Biochemist: The target is an ABM domain-containing protein from Micrococcales: MSIVVVARLFPKPGRKADFLAALEAASPAIHAERGCELYAGHEAPDGSLVLIEKWATQADLDAHAVGEPVLAYRAAKAEFEERPPVVEALVPLGYGDATRGTV

The starting design is a nanobody, numbered sequentially along its chain: QVQLVESGGGPVEAGGSLRLSCAASGRISDNFVMAWFRQAPGKEREFLSVLFWKSGFSSIADSVKGRFTMSRDPAKITVYLQMNGLKPEDTAVYYCAATAGGYGINFRGPETYDDWGQGTQVTVSS

Backbone model:
Amino acid sequence: MSIVVVARLFPKPGRKADFLAALEAASPAIHAERGCELYAGHEAPDGSLVLIEKWATQADLDAHAVGEPVLAYRAAKAEFEERPPVVEALVPLGYGDATRGTV
Amino acid sequence: QVQLVESGGGPVEAGGSLRLSCAASGRISDNFVMAWFRQAPGKEREFLSVLFWKSGFSSIADSVKGRFTMSRDPAKITVYLQMNGLKPEDTAVYYCAATAGGYGINFRGPETYDDWGQGTQVTVSS
Repeated sequence: MSIVVVARLFPKPGRKADFLAALEAASPAIHAERGCELYAGHEAPDGSLVLIEKWATQADLDAHAVGEPVLAYRAAKAEFEERPPVVEALVPLGYGDATRGTV
Repeated sequence: QVQLVESGGGPVEAGGSLRLSCAASGRISDNFVMAWFRQAPGKEREFLSVLFWKSGFSSIADSVKGRFTMSRDPAKITVYLQMNGLKPEDTAVYYCAATAGGYGINFRGPETYDDWGQGTQVTVSS
């Protein structure tokens, strides 16, 4: 069963470009992790960022949560982060057709 | 809250082995995460390993990789730390810790964990 993660990220005022650079630099290694099906950043209207992730299994997400790629990313963004992210791991409902009912 | 009870510490000669146990009881969530830390005299608590209860996935710190392994017994809500090739520098109080999980947090940091055991002393003689 795949796991969807939604994370709200909070760059410091005036440091969003630096935060985005850290996220961009980390993305290839994270995309290469086992079970990574989606790891996609988005800008929200209030200046925060929303990261939407999909992992093939719970074990894949857990491995990511303690893996070197995310540790490197956290170290790289730390200076530019205003407050801790808000992160939720979600189980898809999967209603309707597979294309429109899943992420 | 989760109650944690460590056991299995004690004196051991260099090169020897010990297996530590940590039994958990109380309110256990689906996102339950357990970890081992140690604290040598005059040092800060050092992260050793973490286990995600739901998946069974575990990870071990590079400093002890190849010598220490973490495992669990799902029937007893118990985790283990198997320590082989012990050295005098492994002398420390070993702590079991737990949290109700969450992502985007630092599982290597002691501040992440809500519940802690009393600790068990491991003393490795030369």

How does it sit?

Structural biologist: Mostly against a helical surface. In CDR2, Val50, Phe52 and Phe57 cover the target's Asp62, Ala63 and Val66, while Ser55 hydrogen-bonds to that aspartate. In CDR3, Tyr103 hydrogen-bonds to the target's Gln58 and Asp62 and lies against Leu61, Ala65, Val87 and Ala89. The binder's Phe107 and Arg108 rest on target Val66 and Leu71, respectively. All structures and binding effects here are computed, not measured.

Biochemist: What does the substitution S58T do?

Structural biologist: The binder's Ser58, in CDR2, has no steady contact with the target. The mutant ranks about the same. Threonine makes no contact either, and the start remains the working design.

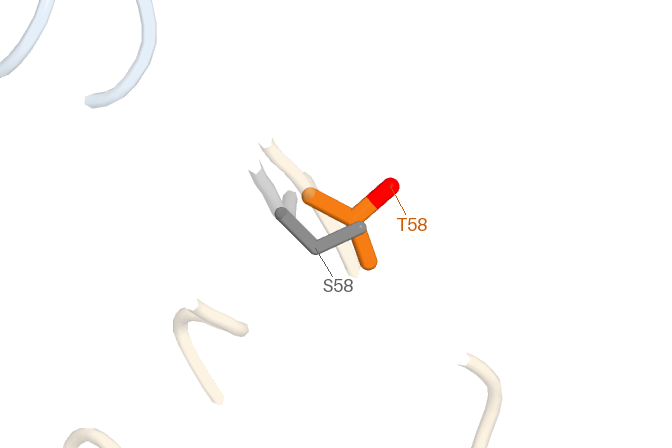
S58T, with no target residue near enough to draw; close-ups show old side chains in gray, new ones in orange and target residues in blue. Dashes in these pictures mark polar contacts in a single prediction; only those that persist from model to model count as bonds in the text.

Biochemist: And F52R with S55D?

Structural biologist: Phe52 lies against the target's Asp62 and Val66, while Ser55 touches Gln58 and Ala59 and bonds to Asp62. Predicted affinity is far lower, and no reliable pose emerges. The new aspartate might repel the target's Asp62, or arginine might suit Val66 poorly.

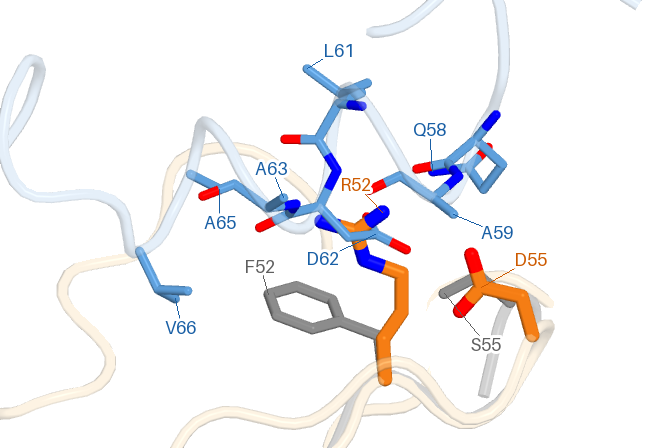
F52R and S55D overlaid on the earlier pose, near target Gln58, Asp62 and Val66.

Biochemist: Suppose F52R is paired with F57W?

Structural biologist: That replaces both Phe52 and Phe57, which covers the target's Asp62 and Ala63. This pair also ranks far worse, without a dependable pose. Arginine is common to both mutants, which makes it suspect, but tryptophan's bulk could contribute.

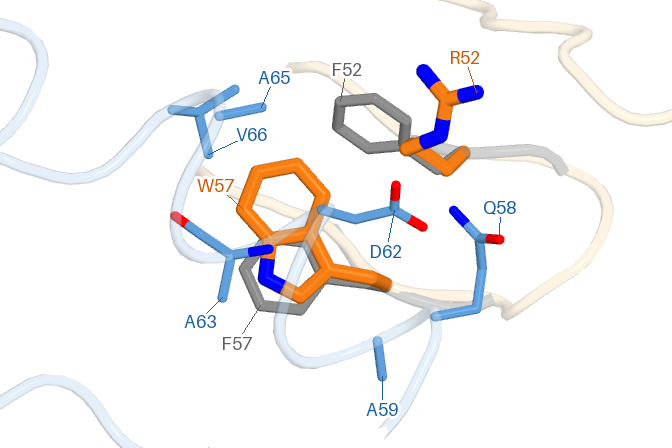
F52R and F57W overlaid on the earlier pose, near target Asp62, Ala63 and Val66.

Biochemist: What about S55Y alone?

Structural biologist: It removes the small hydroxyl side chain bonded to the target's Asp62. The calculation strongly disfavors it and cannot place the binder with confidence. A tyrosine ring probably doesn't fit beside target Gln58 and Ala59.

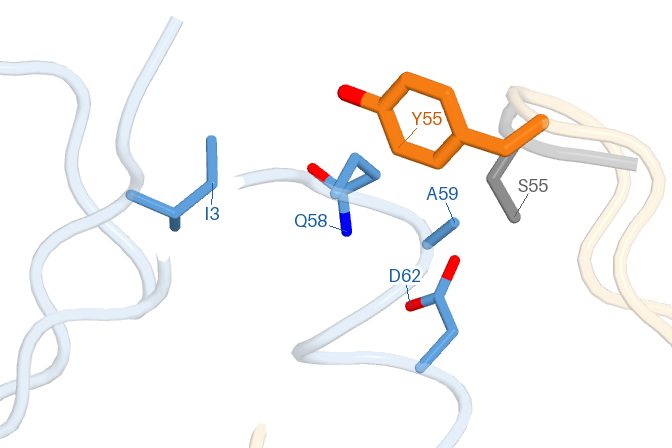
S55Y overlaid on the earlier pose, near target Gln58, Ala59 and Asp62.

Biochemist: How about I105V and G109L in CDR3?

Structural biologist: Ile105 bonds through its backbone to the target's Arg74, and Gly109 has no lasting contact. The mutant comes out ahead in the prediction and becomes the working design. Valine keeps that bond and leucine gains no steady partner, so the contacts don't explain the gain.

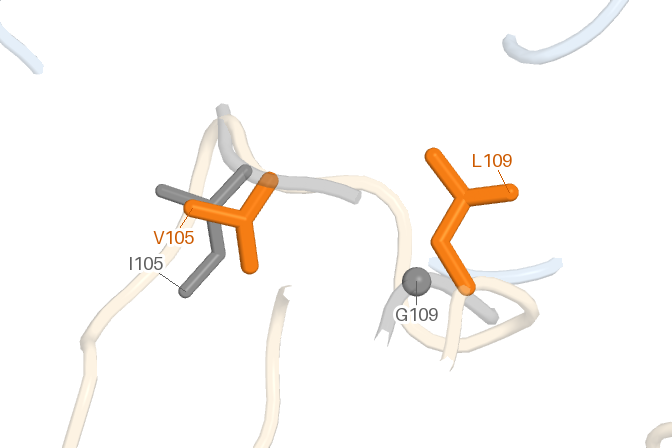
I105V and G109L, with no target residue near enough to draw.

Biochemist: What happens with F52Y, K54R, S59G and V105S?

Structural biologist: Phe52 covers the target's Asp62 and Val66, Lys54 leans on Gln58, Ser59 grazes Val66, and Val105 holds the backbone bond to Arg74. In silico, the mutant underperforms badly. Its pose is uncertain, and no single substitution can be blamed.

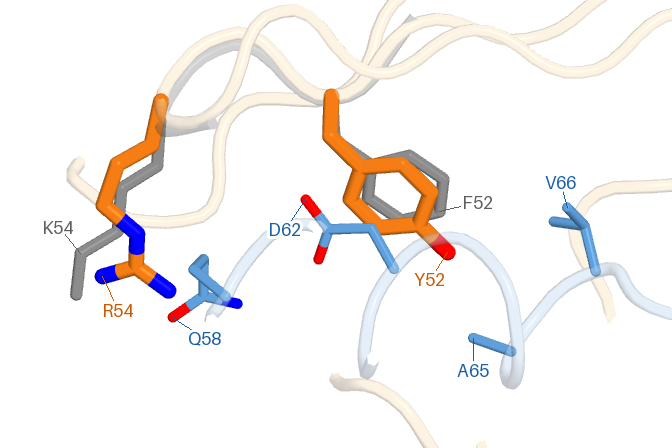
F52Y and K54R near target Gln58, Asp62 and Val66.

Biochemist: And S55T?

Structural biologist: This adds a methyl group to the serine beside the target's Gln58, Ala59 and Asp62. Predicted affinity is lower. Threonine keeps the hydrogen bond but leaves Ala59, and the binder's Lys54 loses target Gln58. Even a small branch may shift this loop.

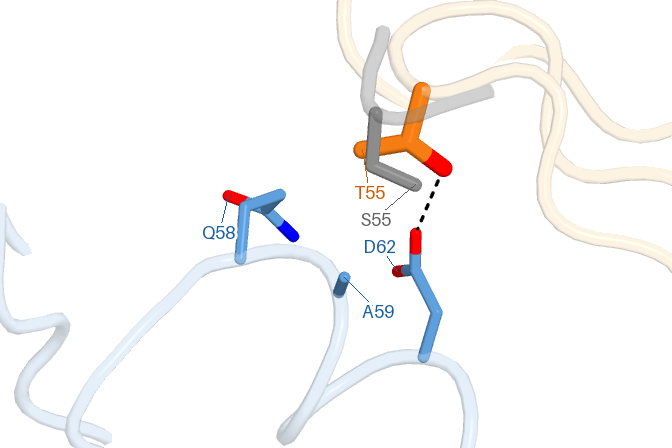
S55T near target Gln58, Ala59 and Asp62.

Biochemist: What does S59N change?

Structural biologist: The binder's Ser59 only brushes the target's Val66. The ranking is essentially unchanged. Asparagine rests more fully against the valine, but extra contact alone evidently isn't enough, and serine stays.

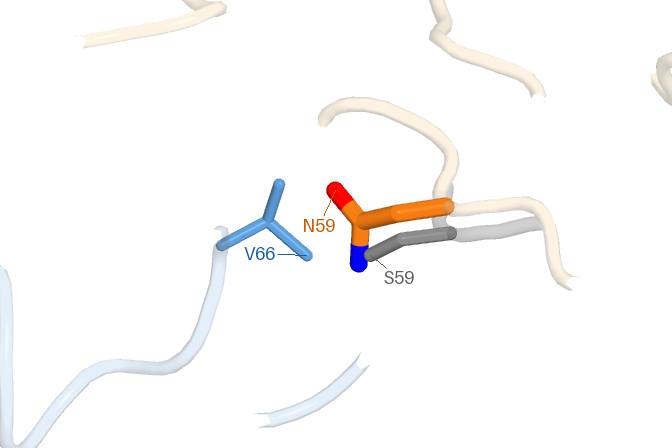
S59N beside target Val66.

Biochemist: And F52G?

Structural biologist: That takes away the ring over the target's Asp62 and Val66. The mutant falls far behind in the prediction, with no trustworthy pose. Glycine presumably leaves a gap and may loosen CDR2.

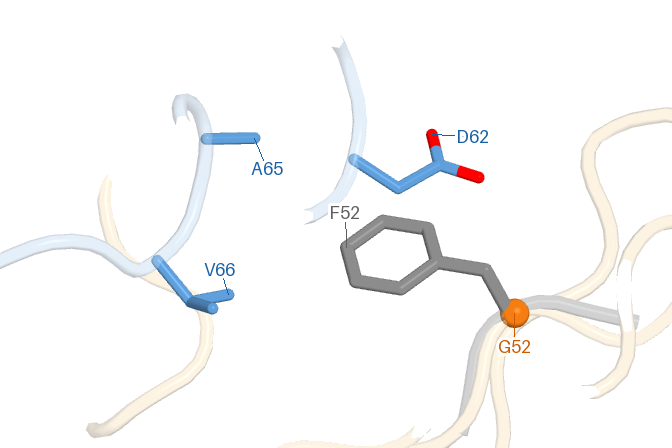
F52G overlaid on the earlier pose, near target Asp62, Ala65 and Val66.

Biochemist: What about K54R, S55T, G101A and V105L together?

Structural biologist: Lys54 and Ser55 both touch the target's Gln58, with Ser55 also reaching Ala59 and Asp62. Gly101 has no steady partner, and Val105 bonds to target Arg74. The combination ranks much worse. The replacements keep those contacts, but the binder's Tyr103 loses its bond to target Asp62 and its packing on Ala65. Disturbing that tyrosine may add to the cost of S55T.

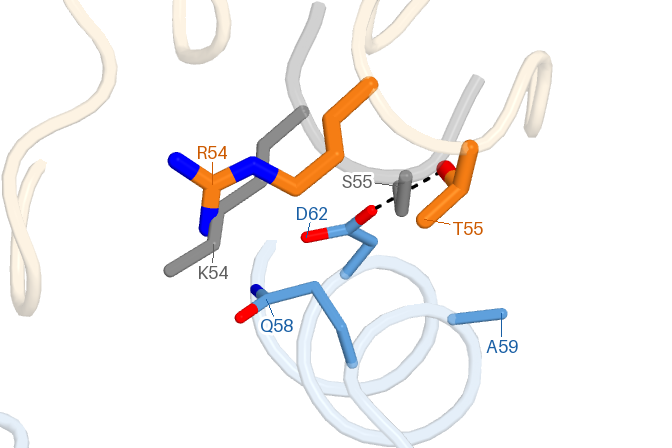
S55T and K54R near target Gln58, Ala59 and Asp62.

Biochemist: And I28V, F57V, G101L and N106D?

Structural biologist: Ile28, in CDR1, and Gly101 make no steady contact. Phe57 now spans the target's Ala59, Asp62, Ala63 and Val66, and Asn106 skims Leu71 and Arg74. The calculation favors this mutant, so all four substitutions enter the working design. Val57 keeps its predecessor's contacts except Val66, Leu101 grazes target Gln58, and Val28 stays clear. Asp106 just reaches target Arg74, where opposite charges might help, though no substitution can be credited individually.

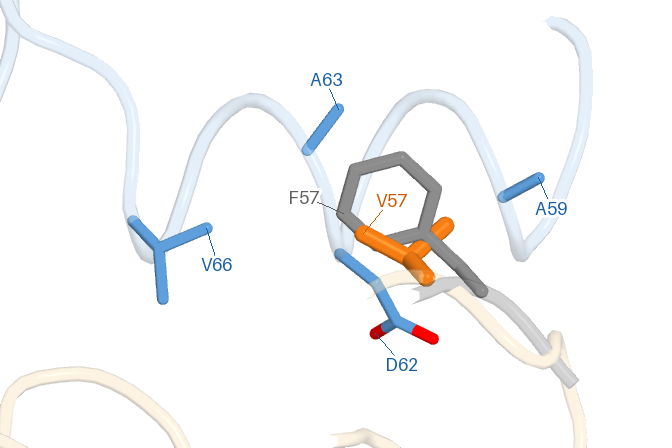
F57V near target Ala59, Asp62, Ala63 and Val66.

Biochemist: What does A100T do?

Structural biologist: Ala100, in CDR3, has no steady hold on the target. Threonine ranks worse there. It makes no contact either, so the interface offers no explanation; perhaps the loop's shape is affected.

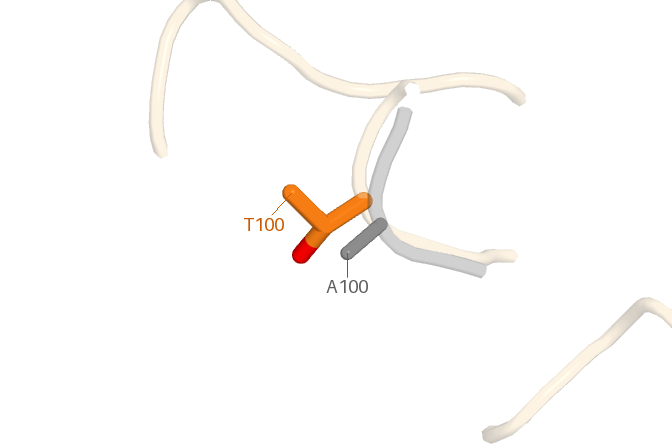
A100T, with no target residue near enough to draw.

Biochemist: How does F52L fare?

Structural biologist: It swaps the ring on the target's Asp62 and Val66 for a branched hydrocarbon. Predicted affinity is lower. Leucine still touches the aspartate but loses the valine, suggesting that shape matters here beyond hydrophobicity.

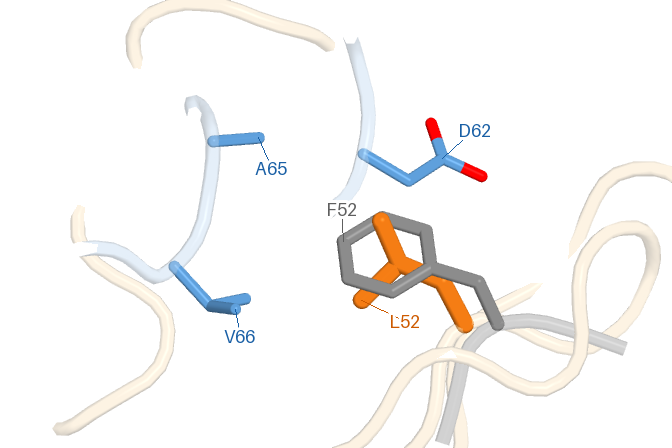
F52L near target Asp62, Ala65 and Val66.

Biochemist: And L101Y?

Structural biologist: Leu101 makes only glancing contact with the target's Gln58. The mutant underperforms in silico. Tyr101 hydrogen-bonds to target Gln58 and Asp62, but the binder's Tyr103 loses those same bonds and its packing on Ala65. The tyrosines appear to compete for partners.

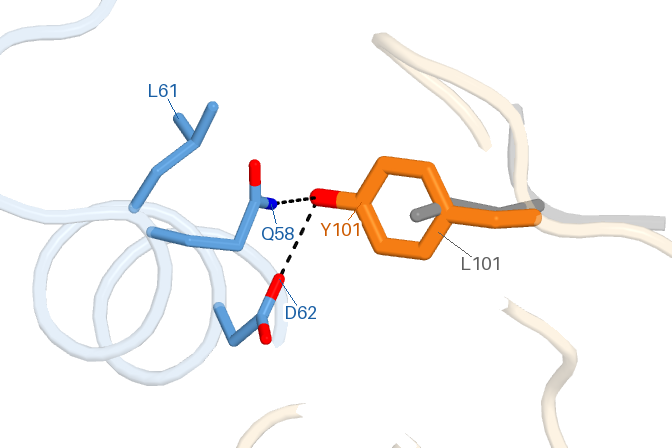
L101Y near target Gln58, Leu61 and Asp62.

Biochemist: What about F52H?

Structural biologist: Again the ring against the target's Asp62 and Val66 is replaced. Predicted affinity is higher, and His52 joins the working design. It keeps both contacts, probably because a compact, polar ring suits a spot that is part charged and part hydrophobic. The binder also resettles: Asn31 bonds to target Asp62 while Ser55 lets go, and Phe47 and Val50 meet target Leu71 and Val66, respectively.

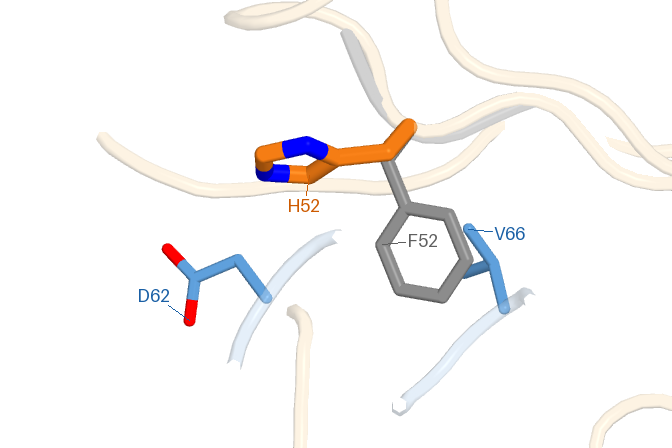
F52H near target Asp62 and Val66, with the old binder overlaid on the new pose.

Biochemist: And N31M, L101A, G104V and V105D?

Structural biologist: Asn31 bonds to the target's Asp62, and Leu101 now rests on it. Gly104 skims target Arg74, Pro85 and Val87, while Val105 bonds to Arg74. The mutant is heavily disfavored by the calculation and has no convincing pose. Losing Asn31's bond or crowding position 104 could be responsible, but the effects can't be separated.

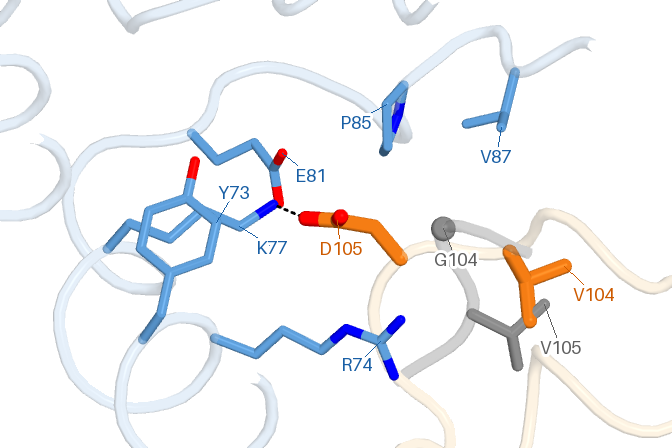
V105D and G104V near target Arg74, Pro85 and Val87.

Biochemist: Which design is best overall?

Structural biologist: The one carrying I28V, F52H, F57V, G101L, I105V, N106D and G109L. It ranks far better than the start, with a confidently predicted interface.

Its sequence is: QVQLVESGGGPVEAGGSLRLSCAASGRVSDNFVMAWFRQAPGKEREFLSVLHWKSGVSSIADSVKGRFTMSRDPAKITVYLQMNGLKPEDTAVYYCAATALGYGVDFRLPETYDDWGQGTQVTVSS

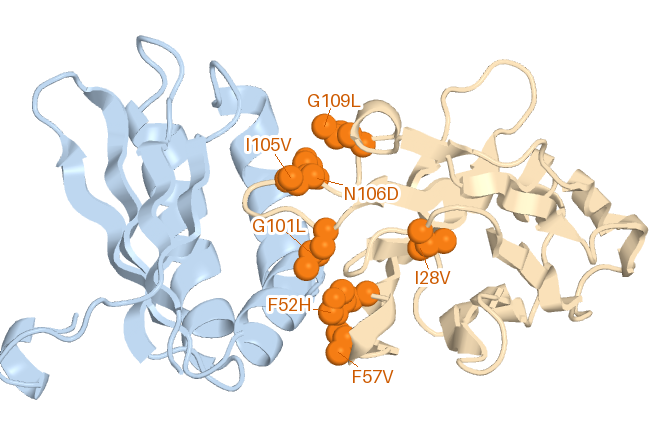
The final complex, with the target pale blue, the binder pale orange and side chains that differ from the start as orange spheres.

Biochemist: So what does this target want from a binder?

Structural biologist: The predictions favor a compact ring at binder position 52, with histidine the best tried, spanning the target's Asp62 and Val66. They also favor an undisturbed Tyr103, bonded to target Gln58 and Asp62 and lying on the hydrophobic patch of Leu61, Ala65, Val87 and Ala89.

Around those, the best model covers target Val66 with the binder's nonpolar Val50, Val57 and Phe107, and meets target Asp62 with Asn31 and Leu101. Binder residues 105, 106 and 108 engage target Arg74, partly through backbone bonds, and the framework's Lys65 forms a salt bridge with target Glu68. Most of these supporting contacts aren't tested individually.

The calculations argue against glycine or leucine at binder position 52, threonine or tyrosine in place of the small Ser55, threonine at 100, and a tyrosine at 101 that takes Tyr103's partners. Arginine at 52 is disfavored too, though it appears only in combinations.